# Reading a Nanobody Interface on an ImmA/IrrE Family Metallo-endopeptidase

What does the binder see when it looks at this target? Mostly the exposed face of a strand, where apolar side chains sit beside a glutamate. Helices flank that strand, one offering a glutamine, another an arginine and a phenylalanine, and a proline-rich loop closes off one side. The surface is greasy in the middle and polar or charged at its rim.

The target is an ImmA/IrrE family metallo-endopeptidase from a Chloroflexota bacterium, and the binder is a nanobody. Everything said here about structure and binding is computed; nothing has been measured.

Target sequence: MLHGRARAIEVWRSHHLSIPVDLQRLVSDLELEIVLFPFKGRVNEMIVGETIGLRPGLPRPWFRWFVAHAVGHYVMHVGSTFELEPWQWVNRARDEWQAEEFAACLLGGPDGWSYSARRLGIPDEKYLLVQKLTGPGG

Starting nanobody sequence: EVQLVESGGGLVQAGGSLRLSCVASGIIDDSNSFAWYRQPPGNERDWVATISKRVIAYADSVKGRFTVSRDNAKNTLYLQMNSLEPEDTATYYCWDIDRWIWGQGTLVTVSS

The two are predicted to dock like this:
Amino acid sequence: MLHGRARAIEVWRSHHLSIPVDLQRLVSDLELEIVLFPFKGRVNEMIVGETIGLRPGLPRPWFRWFVAHAVGHYVMHVGSTFELEPWQWVNRARDEWQAEEFAACLLGGPDGWSYSARRLGIPDEKYLLVQKLTGPGG
Amino acid sequence: EVQLVESGGGLVQAGGSLRLSCVASGIIDDSNSFAWYRQPPGNERDWVATISKRVIAYADSVKGRFTVSRDNAKNTLYLQMNSLEPEDTATYYCWDIDRWIWGQGTLVTVSS
Repeated sequence: MLHGRARAIEVWRSHHLSIPVDLQRLVSDLELEIVLFPFKGRVNEMIVGETIGLRPGLPRPWFRWFVAHAVGHYVMHVGSTFELEPWQWVNRARDEWQAEEFAACLLGGPDGWSYSARRLGIPDEKYLLVQKLTGPGG
Repeated sequence: EVQLVESGGGLVQAGGSLRLSCVASGIIDDSNSFAWYRQPPGNERDWVATISKRVIAYADSVKGRFTVSRDNAKNTLYLQMNSLEPEDTATYYCWDIDRWIWGQGTLVTVSS
């Protein structure tokens, strides 16, 4: 059983989501906030408490992907062994693949395999993952 | 529905100061996150600053010179720009991060 998928299905159902996913409403429902933050290196997104930090200048599909990914961390990884420095945001490898599964299943919904990447509002680079995780055999 | 209207742009000499305003129409509470961007002539939009409920962040190029603030009673965001340089010449936009809504922009020209 894919933990990220299971949690995404729960969120999808409890928040009555539809394609394309209304991330603003979801973020509001969860009482989260989004800020832009000039991360160093290759970091594009991080969540600390209820604040999602995103790198400025992301294209909208990637913005949507990283918001969904951060929501995944929020709903699955609360109370984790997060190293907490006010200016350091830390991710873990296991937690990262679970958050990827969550983002794919959240943004794809129950029938994501049947929509185009454009219709889902996801990056083209993530389309195969969404098809794999939301497909009929999934 | 939210609309954003920027104002306060104009011509200013290098070293001068200018205060931009961004008035949000409709209902906005202070939990909304907003950003200021700028687009220099012939260039792409660059991030300038972000303000959320509890966090304020700035691009390195404006730290110490620019200050973003919010007046909750007026649903207005401000960008105070001090020690302006010709490189700050741009159209300045405010952006509702949560709703993906941009204002129309206000032009700032800094002369040497």

Now the numbers. On the target, the strand runs through E33, I34, V35, L36 and F37. Q24 lies on one helix, R60 and F63 on another, and P38, P56 and G57 in loops. On the binder, framework residues Y37 and W47 and CDR3 residue W95 rest on L36, with W47 also reaching P38 and P56. In CDR2, T50 and V55 touch V35, while S52 and K53 hydrogen-bond to E33. In CDR1, S33 holds the backbone of I34. In CDR3, I97 lies against I34, L36 and F63, W100 against R60 and F63, and D98 and R99 against Q24.

This starting design is the first template. Each new design is compared with the template of the moment, and replaces it only if it is predicted to bind better.

## 1. D98S

Q: Position 98 is in CDR3, beside the target's Q24. Does D98S leave binding unchanged?

A: Yes, predicted binding is about the same, and the template stays as it is. D98 lies against Q24, and S98 does too. The mutation swaps a charged side chain for a smaller, neutral one. Since Q24 is itself neutral, the lost charge probably matters little here.

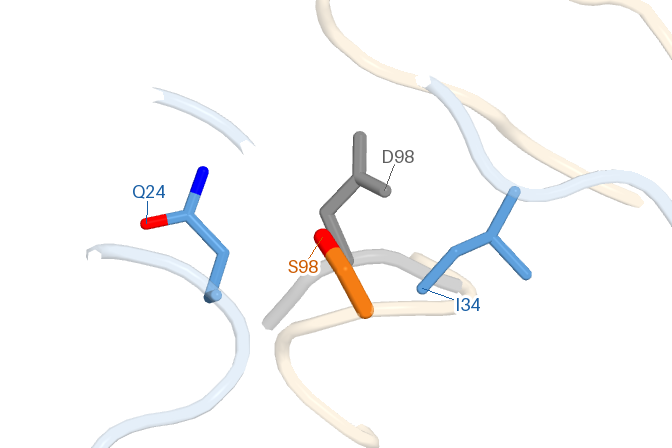
Close-up of D98S beside target residues Q24 and I34, with the old side chain in gray, the new one in orange and the target's residues in blue. Each close-up shows one of several predicted models, with close polar atoms joined by dashes; the text follows the consensus of the predictions, so the two can differ.

## 2. D98T and R99H

Q: Two CDR3 neighbors change together, both next to Q24. Assess whether D98T with R99H damages binding to the target.

A: It doesn't; binding is predicted to hold steady, and the template is kept. T98 and H99 both stay in contact with Q24, as D98 and R99 do. Elsewhere, the hydrogen bond from the binder's Y37 to the backbone of G57 disappears from the model. With no net change predicted, that bond is probably not decisive.

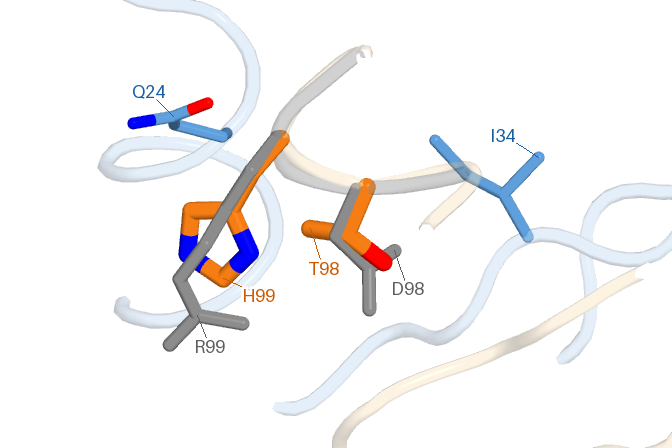
Close-up of D98T and R99H, with target residues Q24 and I34 drawn.

## 3. V55T

Q: Position 55 is in CDR2, over the target's V35 and close to E33. How would you describe the impact of V55T on binding?

A: Positive, by prediction: this design is better than the template and replaces it. V55 only packs against V35. T55 keeps that contact and adds a hydrogen bond to E33. Threonine is nearly the size of valine but carries a hydroxyl, which likely suits a spot where an apolar residue and a charged one sit side by side. The model also gives R54 a hydrogen bond to the backbone of E50, while the one from Y37 to G57 is absent.

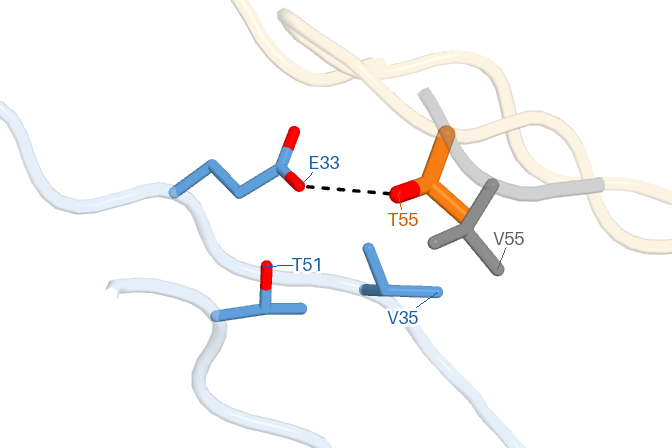
Close-up of V55T, with target residues E33, V35 and T51 drawn.

## 4. S52V, R54L and D98S

Q: Two CDR2 residues that face E33 become apolar, and D98S returns in CDR3. Would this variant bind the target weaker than the template, or stronger?

A: Much weaker, according to the prediction, so the template, now carrying T55, stays. In it, S52 hydrogen-bonds to E33, and R54 forms a salt bridge with E33 as well as a hydrogen bond to the backbone of E50. The variant gives no binding pose the model trusts, so its new contacts cannot be read. Valine and leucine can neither pair with a charge nor hydrogen-bond through their side chains, a plausible reason for the fall. D98S made little difference alone in the earlier template, but the shares of S52V and R54L cannot be separated.

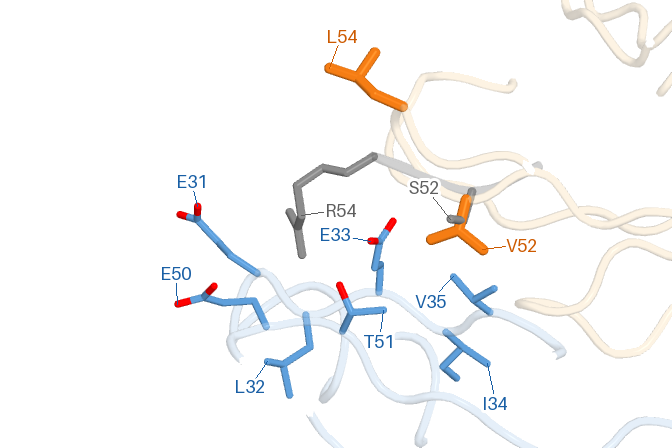
Close-up of S52V and R54L laid onto the earlier design's pose, with target residues E31, L32, E33, I34, V35, E50 and T51 drawn.

## 5. K53L, A57V and D98N

Q: Two CDR2 positions become more apolar, while D98 in CDR3 loses its charge. Does this combination leave binding unchanged?

A: No, predicted binding goes up, and all three mutations enter the template. L53 keeps the backbone hydrogen bond to E33 that K53 makes, and its side chain now rests on E33 too. A57 has only a marginal contact with L36, whereas V57 packs on V35 and F37. N98 stays against Q24, just as D98 does. The larger apolar side chain at 57 probably helps by covering more of the apolar strand, though the three mutations are not tested apart.

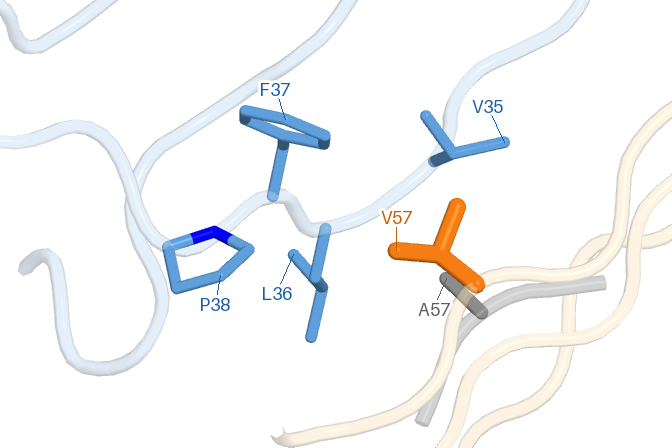
Close-up of A57V, with target residues V35, L36, F37 and P38 drawn.

## 6. S33T, S52D and V57N

Q: One CDR1 residue and two CDR2 residues change, all along the target strand. Assess whether S33T, S52D and V57N together damage binding.

A: They do; binding is predicted to suffer badly, and the template is unchanged. There, S33 hydrogen-bonds to the backbone of I34, S52 bonds to and packs on E33, and V57 covers V35 and F37. The variant has no reliable modelled pose. D52 would place a negative charge near the negative E33, which likely contributes, but T33 and N57 arrive with it and the blame cannot be divided.

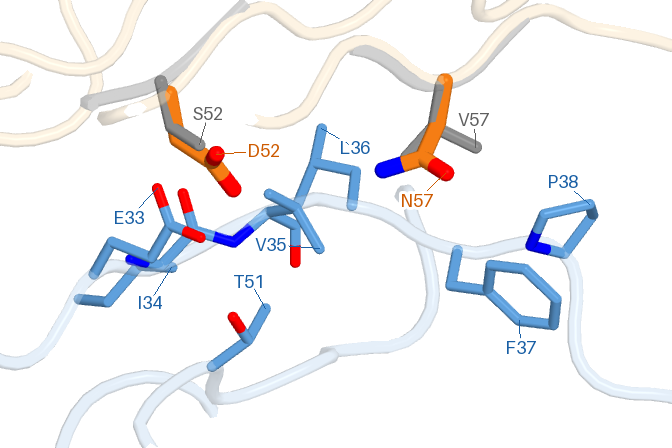
Close-up of S52D and V57N laid onto the earlier design's pose, with target residues E33, I34, V35, L36, F37, P38 and T51 drawn.

## 7. S33G and L53K

Q: S33 in CDR1 loses its side chain, and L53 in CDR2 goes back to lysine. How would you describe the impact of S33G with L53K on binding?

A: Negligible, by prediction, and the template stays. G33 has no lasting contact with the target, so the hydrogen bond from S33 to the backbone of I34 is gone. K53 keeps both the backbone hydrogen bond to E33 and the packing on it. Lysine's positive charge near E33 might offset the loss at 33, but the pair does not show whether it does.

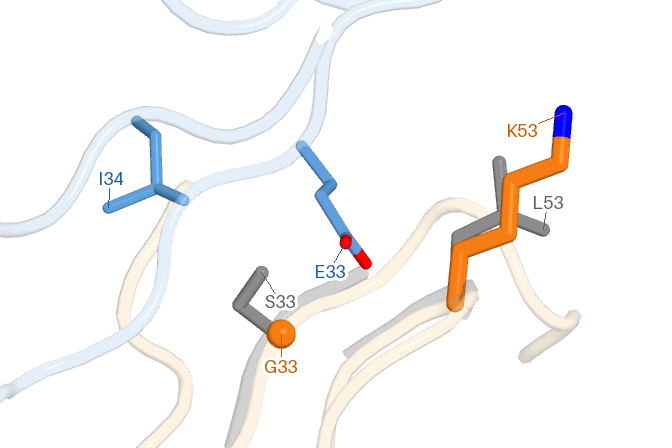
Close-up of S33G and L53K, with target residues E33 and I34 drawn.

## 8. S52I and N98E

Q: S52, facing E33, becomes a larger apolar residue, and N98, facing Q24, gains a negative charge. Would this variant bind weaker than the template, or stronger?

A: Far weaker, the prediction says, so the template remains. S52 hydrogen-bonds to E33 and packs on it; N98 packs on Q24. No dependable pose emerges for the variant. Isoleucine cannot replace serine's hydrogen bond, which probably costs something at E33, but the share due to N98E is unknown.

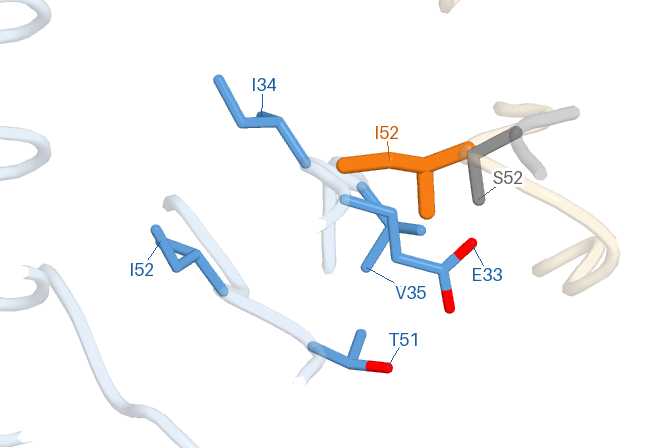
Close-up of S52I laid onto the earlier design's pose, with target residues E33, I34, V35, T51 and I52 drawn.

## 9. N32L and T50Y

Q: N32 in CDR1 has a marginal contact with Q24, and T50 in CDR2 sits on the middle of the strand. Does changing them to leucine and tyrosine leave binding unchanged?

A: No, predicted binding drops steeply, and neither mutation is kept. T50 packs on V35 and hydrogen-bonds to the backbone of L36. The variant yields no pose worth trusting. Tyrosine is far larger than threonine, so crowding at 50 is a reasonable suspicion, though N32L changes at the same time.

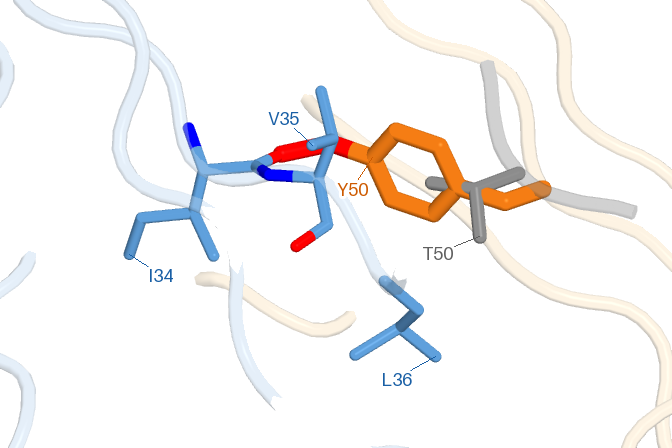
Close-up of T50Y, with target residues I34, V35 and L36 drawn.

## 10. S52Y

Q: Here S52 changes alone, to a large aromatic residue that still carries a hydroxyl. Assess whether S52Y damages binding to the target.

A: It does; predicted binding falls sharply, and the template holds. With only one mutation, the loss belongs to it. S52 bonds to E33 and packs on it, while the tyrosine variant has no confident placement. Because tyrosine keeps a hydroxyl, size is the likelier problem: the space that takes serine probably does not take a ring.

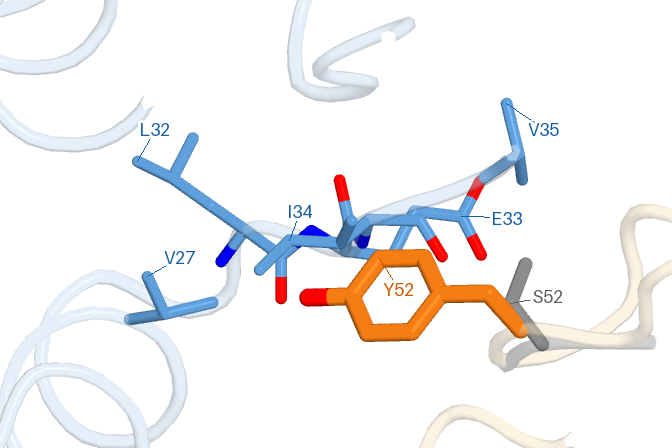
Close-up of S52Y laid onto the earlier design's pose, with target residues V27, L32, E33, I34 and V35 drawn.

## 11. S31G

Q: S31 in CDR1 sits at the edge of the interface, near the target's S28. How would you describe the impact of S31G on binding?

A: Negligible, as far as the prediction can tell, and the template is unchanged. S31 makes only a slight contact with S28, and G31 makes no steady one. A hydrogen bond from R54 to the backbone of E31 also drops out of the model. Removing such a small side chain from the rim probably costs little.

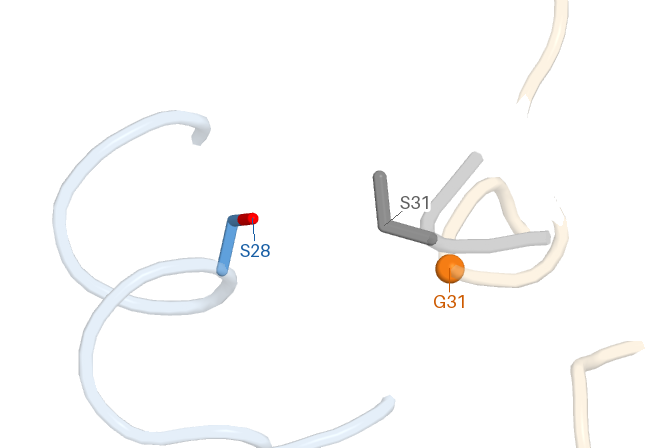
Close-up of S31G, with target residue S28 drawn.

## 12. N32L and N98S

Q: N32L appears again, this time with N98S; both positions lie near Q24. Would this variant bind the target weaker than the template, or stronger?

A: Stronger, by prediction, and both mutations join the template. N32 barely reaches Q24, but L32 packs on it. S98 keeps the packing that N98 has and adds a hydrogen bond to Q24, and the backbone of S31 gains one as well. Leucine's larger apolar surface likely gives a fuller contact with the glutamine side chain. The two mutations come together, so neither earns the gain alone.

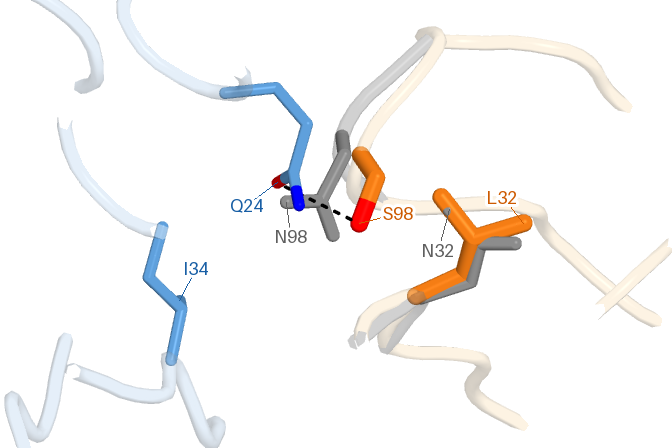
Close-up of N32L and N98S, with target residues Q24 and I34 drawn.

## 13. T50I, S52T and T55S

Q: Three CDR2 residues facing V35 and E33 each change to something similar in size. Does this set leave binding unchanged?

A: No, predicted binding goes down, and by a lot; the template stays. In it, T50 packs on V35, S52 bonds to E33, and T55 does both jobs. The variant has no trustworthy pose, so the contacts do not show which change hurts. T50I does remove a hydroxyl, while the other two keep theirs.

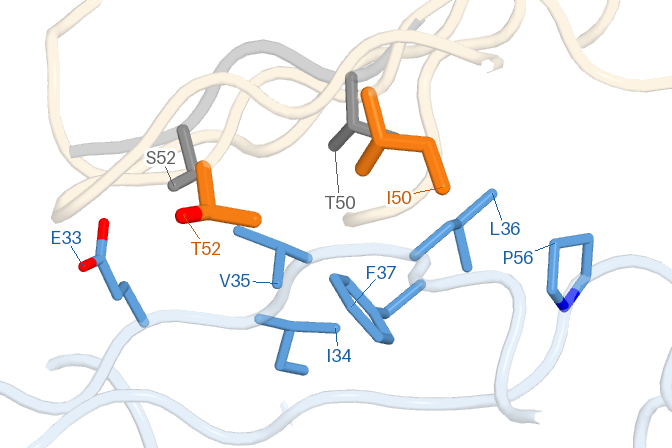
Close-up of T50I and S52T laid onto the earlier design's pose, with target residues E33, I34, V35, L36, F37 and P56 drawn.

## 14. L32I, I97P and S98E

Q: One CDR1 residue and two CDR3 residues change around Q24, L36 and F63. Assess whether L32I, I97P and S98E damage binding.

A: They do; binding is predicted to be far worse, and the template is retained. This time there are contacts to compare. I32 only grazes Q24, where L32 packs on it. P97 keeps F63 but loses L36. E98 touches Q24 and I34 but lacks the hydrogen bond S98 makes to Q24. The backbone bond from S31 to Q24 and the packing of L53 on E33 also vanish. The likely reason is this summed loss of contact, not any one mutation.

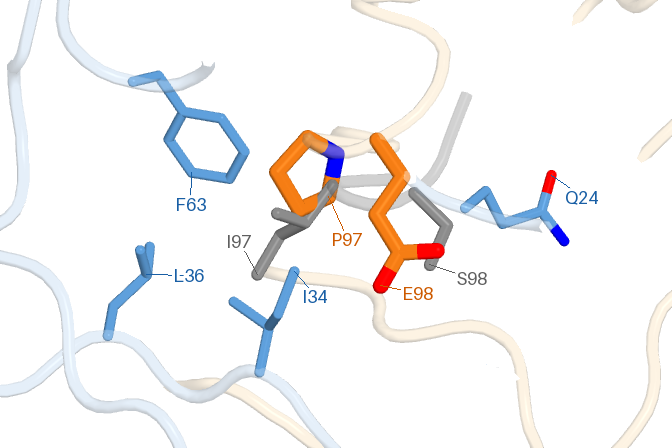
Close-up of I97P and S98E, with target residues Q24, I34, L36 and F63 drawn.

## 15. S33D and S98T

Q: S33, which holds the backbone of I34, becomes aspartate, and S98 becomes threonine. How would you describe the impact of S33D with S98T on binding?

A: Strongly negative, by prediction, so the template is not replaced. S33 bonds to the backbone of I34 and S98 bonds to Q24; the variant gives no reliable pose to set against them. A new negative charge close to E33 is probably unwelcome. T98 was tolerated in an earlier template, which points toward S33D without proving it.

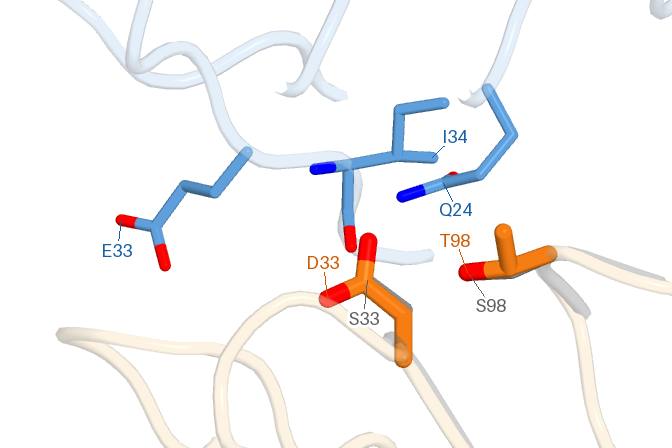
Close-up of S33D and S98T laid onto the earlier design's pose, with target residues Q24, E33 and I34 drawn.

## What this target wants from a binder

The best design overall is the template that emerges from N32L with N98S. It differs from the start by N32L, K53L, V55T, A57V and D98S, and is predicted to bind far better, through an interface modelled with moderate confidence.

Final nanobody sequence: EVQLVESGGGLVQAGGSLRLSCVASGIIDDSLSFAWYRQPPGNERDWVATISLRTIVYADSVKGRFTVSRDNAKNTLYLQMNSLEPEDTATYYCWDISRWIWGQGTLVTVSS

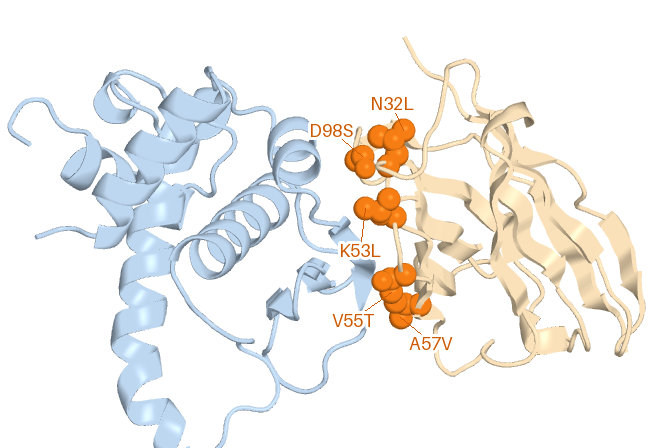
The whole final complex, with the target in pale blue, the binder in pale orange and the side chains that differ from the start as orange spheres.

So what do the predictions favor? At E33, small polar or positively charged partners. S52 is the most sensitive position: every replacement tried there comes with a steep predicted loss, though only S52Y is tested alone. Keep R54 too, since its one replacement, in a mixed set, falls with the rest. Threonine at 55 is the best-supported choice, because V55T improves the prediction by itself.

Along V35, L36 and F37, the favored side chains are apolar and fitted in size. Valine at 57 looks useful, and T50 is best left alone, as both tyrosine and isoleucine appear in failing sets. I97 spans L36 and F63, and proline there loses part of that contact. Y37, W47, W95 and W100 supply broad aromatic contacts but are never varied, so their importance is assumed, not tested.

Around Q24, leucine at 32 pairs well with a small polar residue at 98. Position 98 accepts several such residues, while glutamate there appears only in failing sets. Positions 31 and 53 are more forgiving: glycine is tolerated at 31, and lysine or leucine can serve at 53. At 33, serine or glycine is compatible with binding, while threonine and aspartate appear only in sets that fail.

What should be avoided? Above all, bulk at 52, and probably added negative charge near E33 or lost polarity where the binder meets it.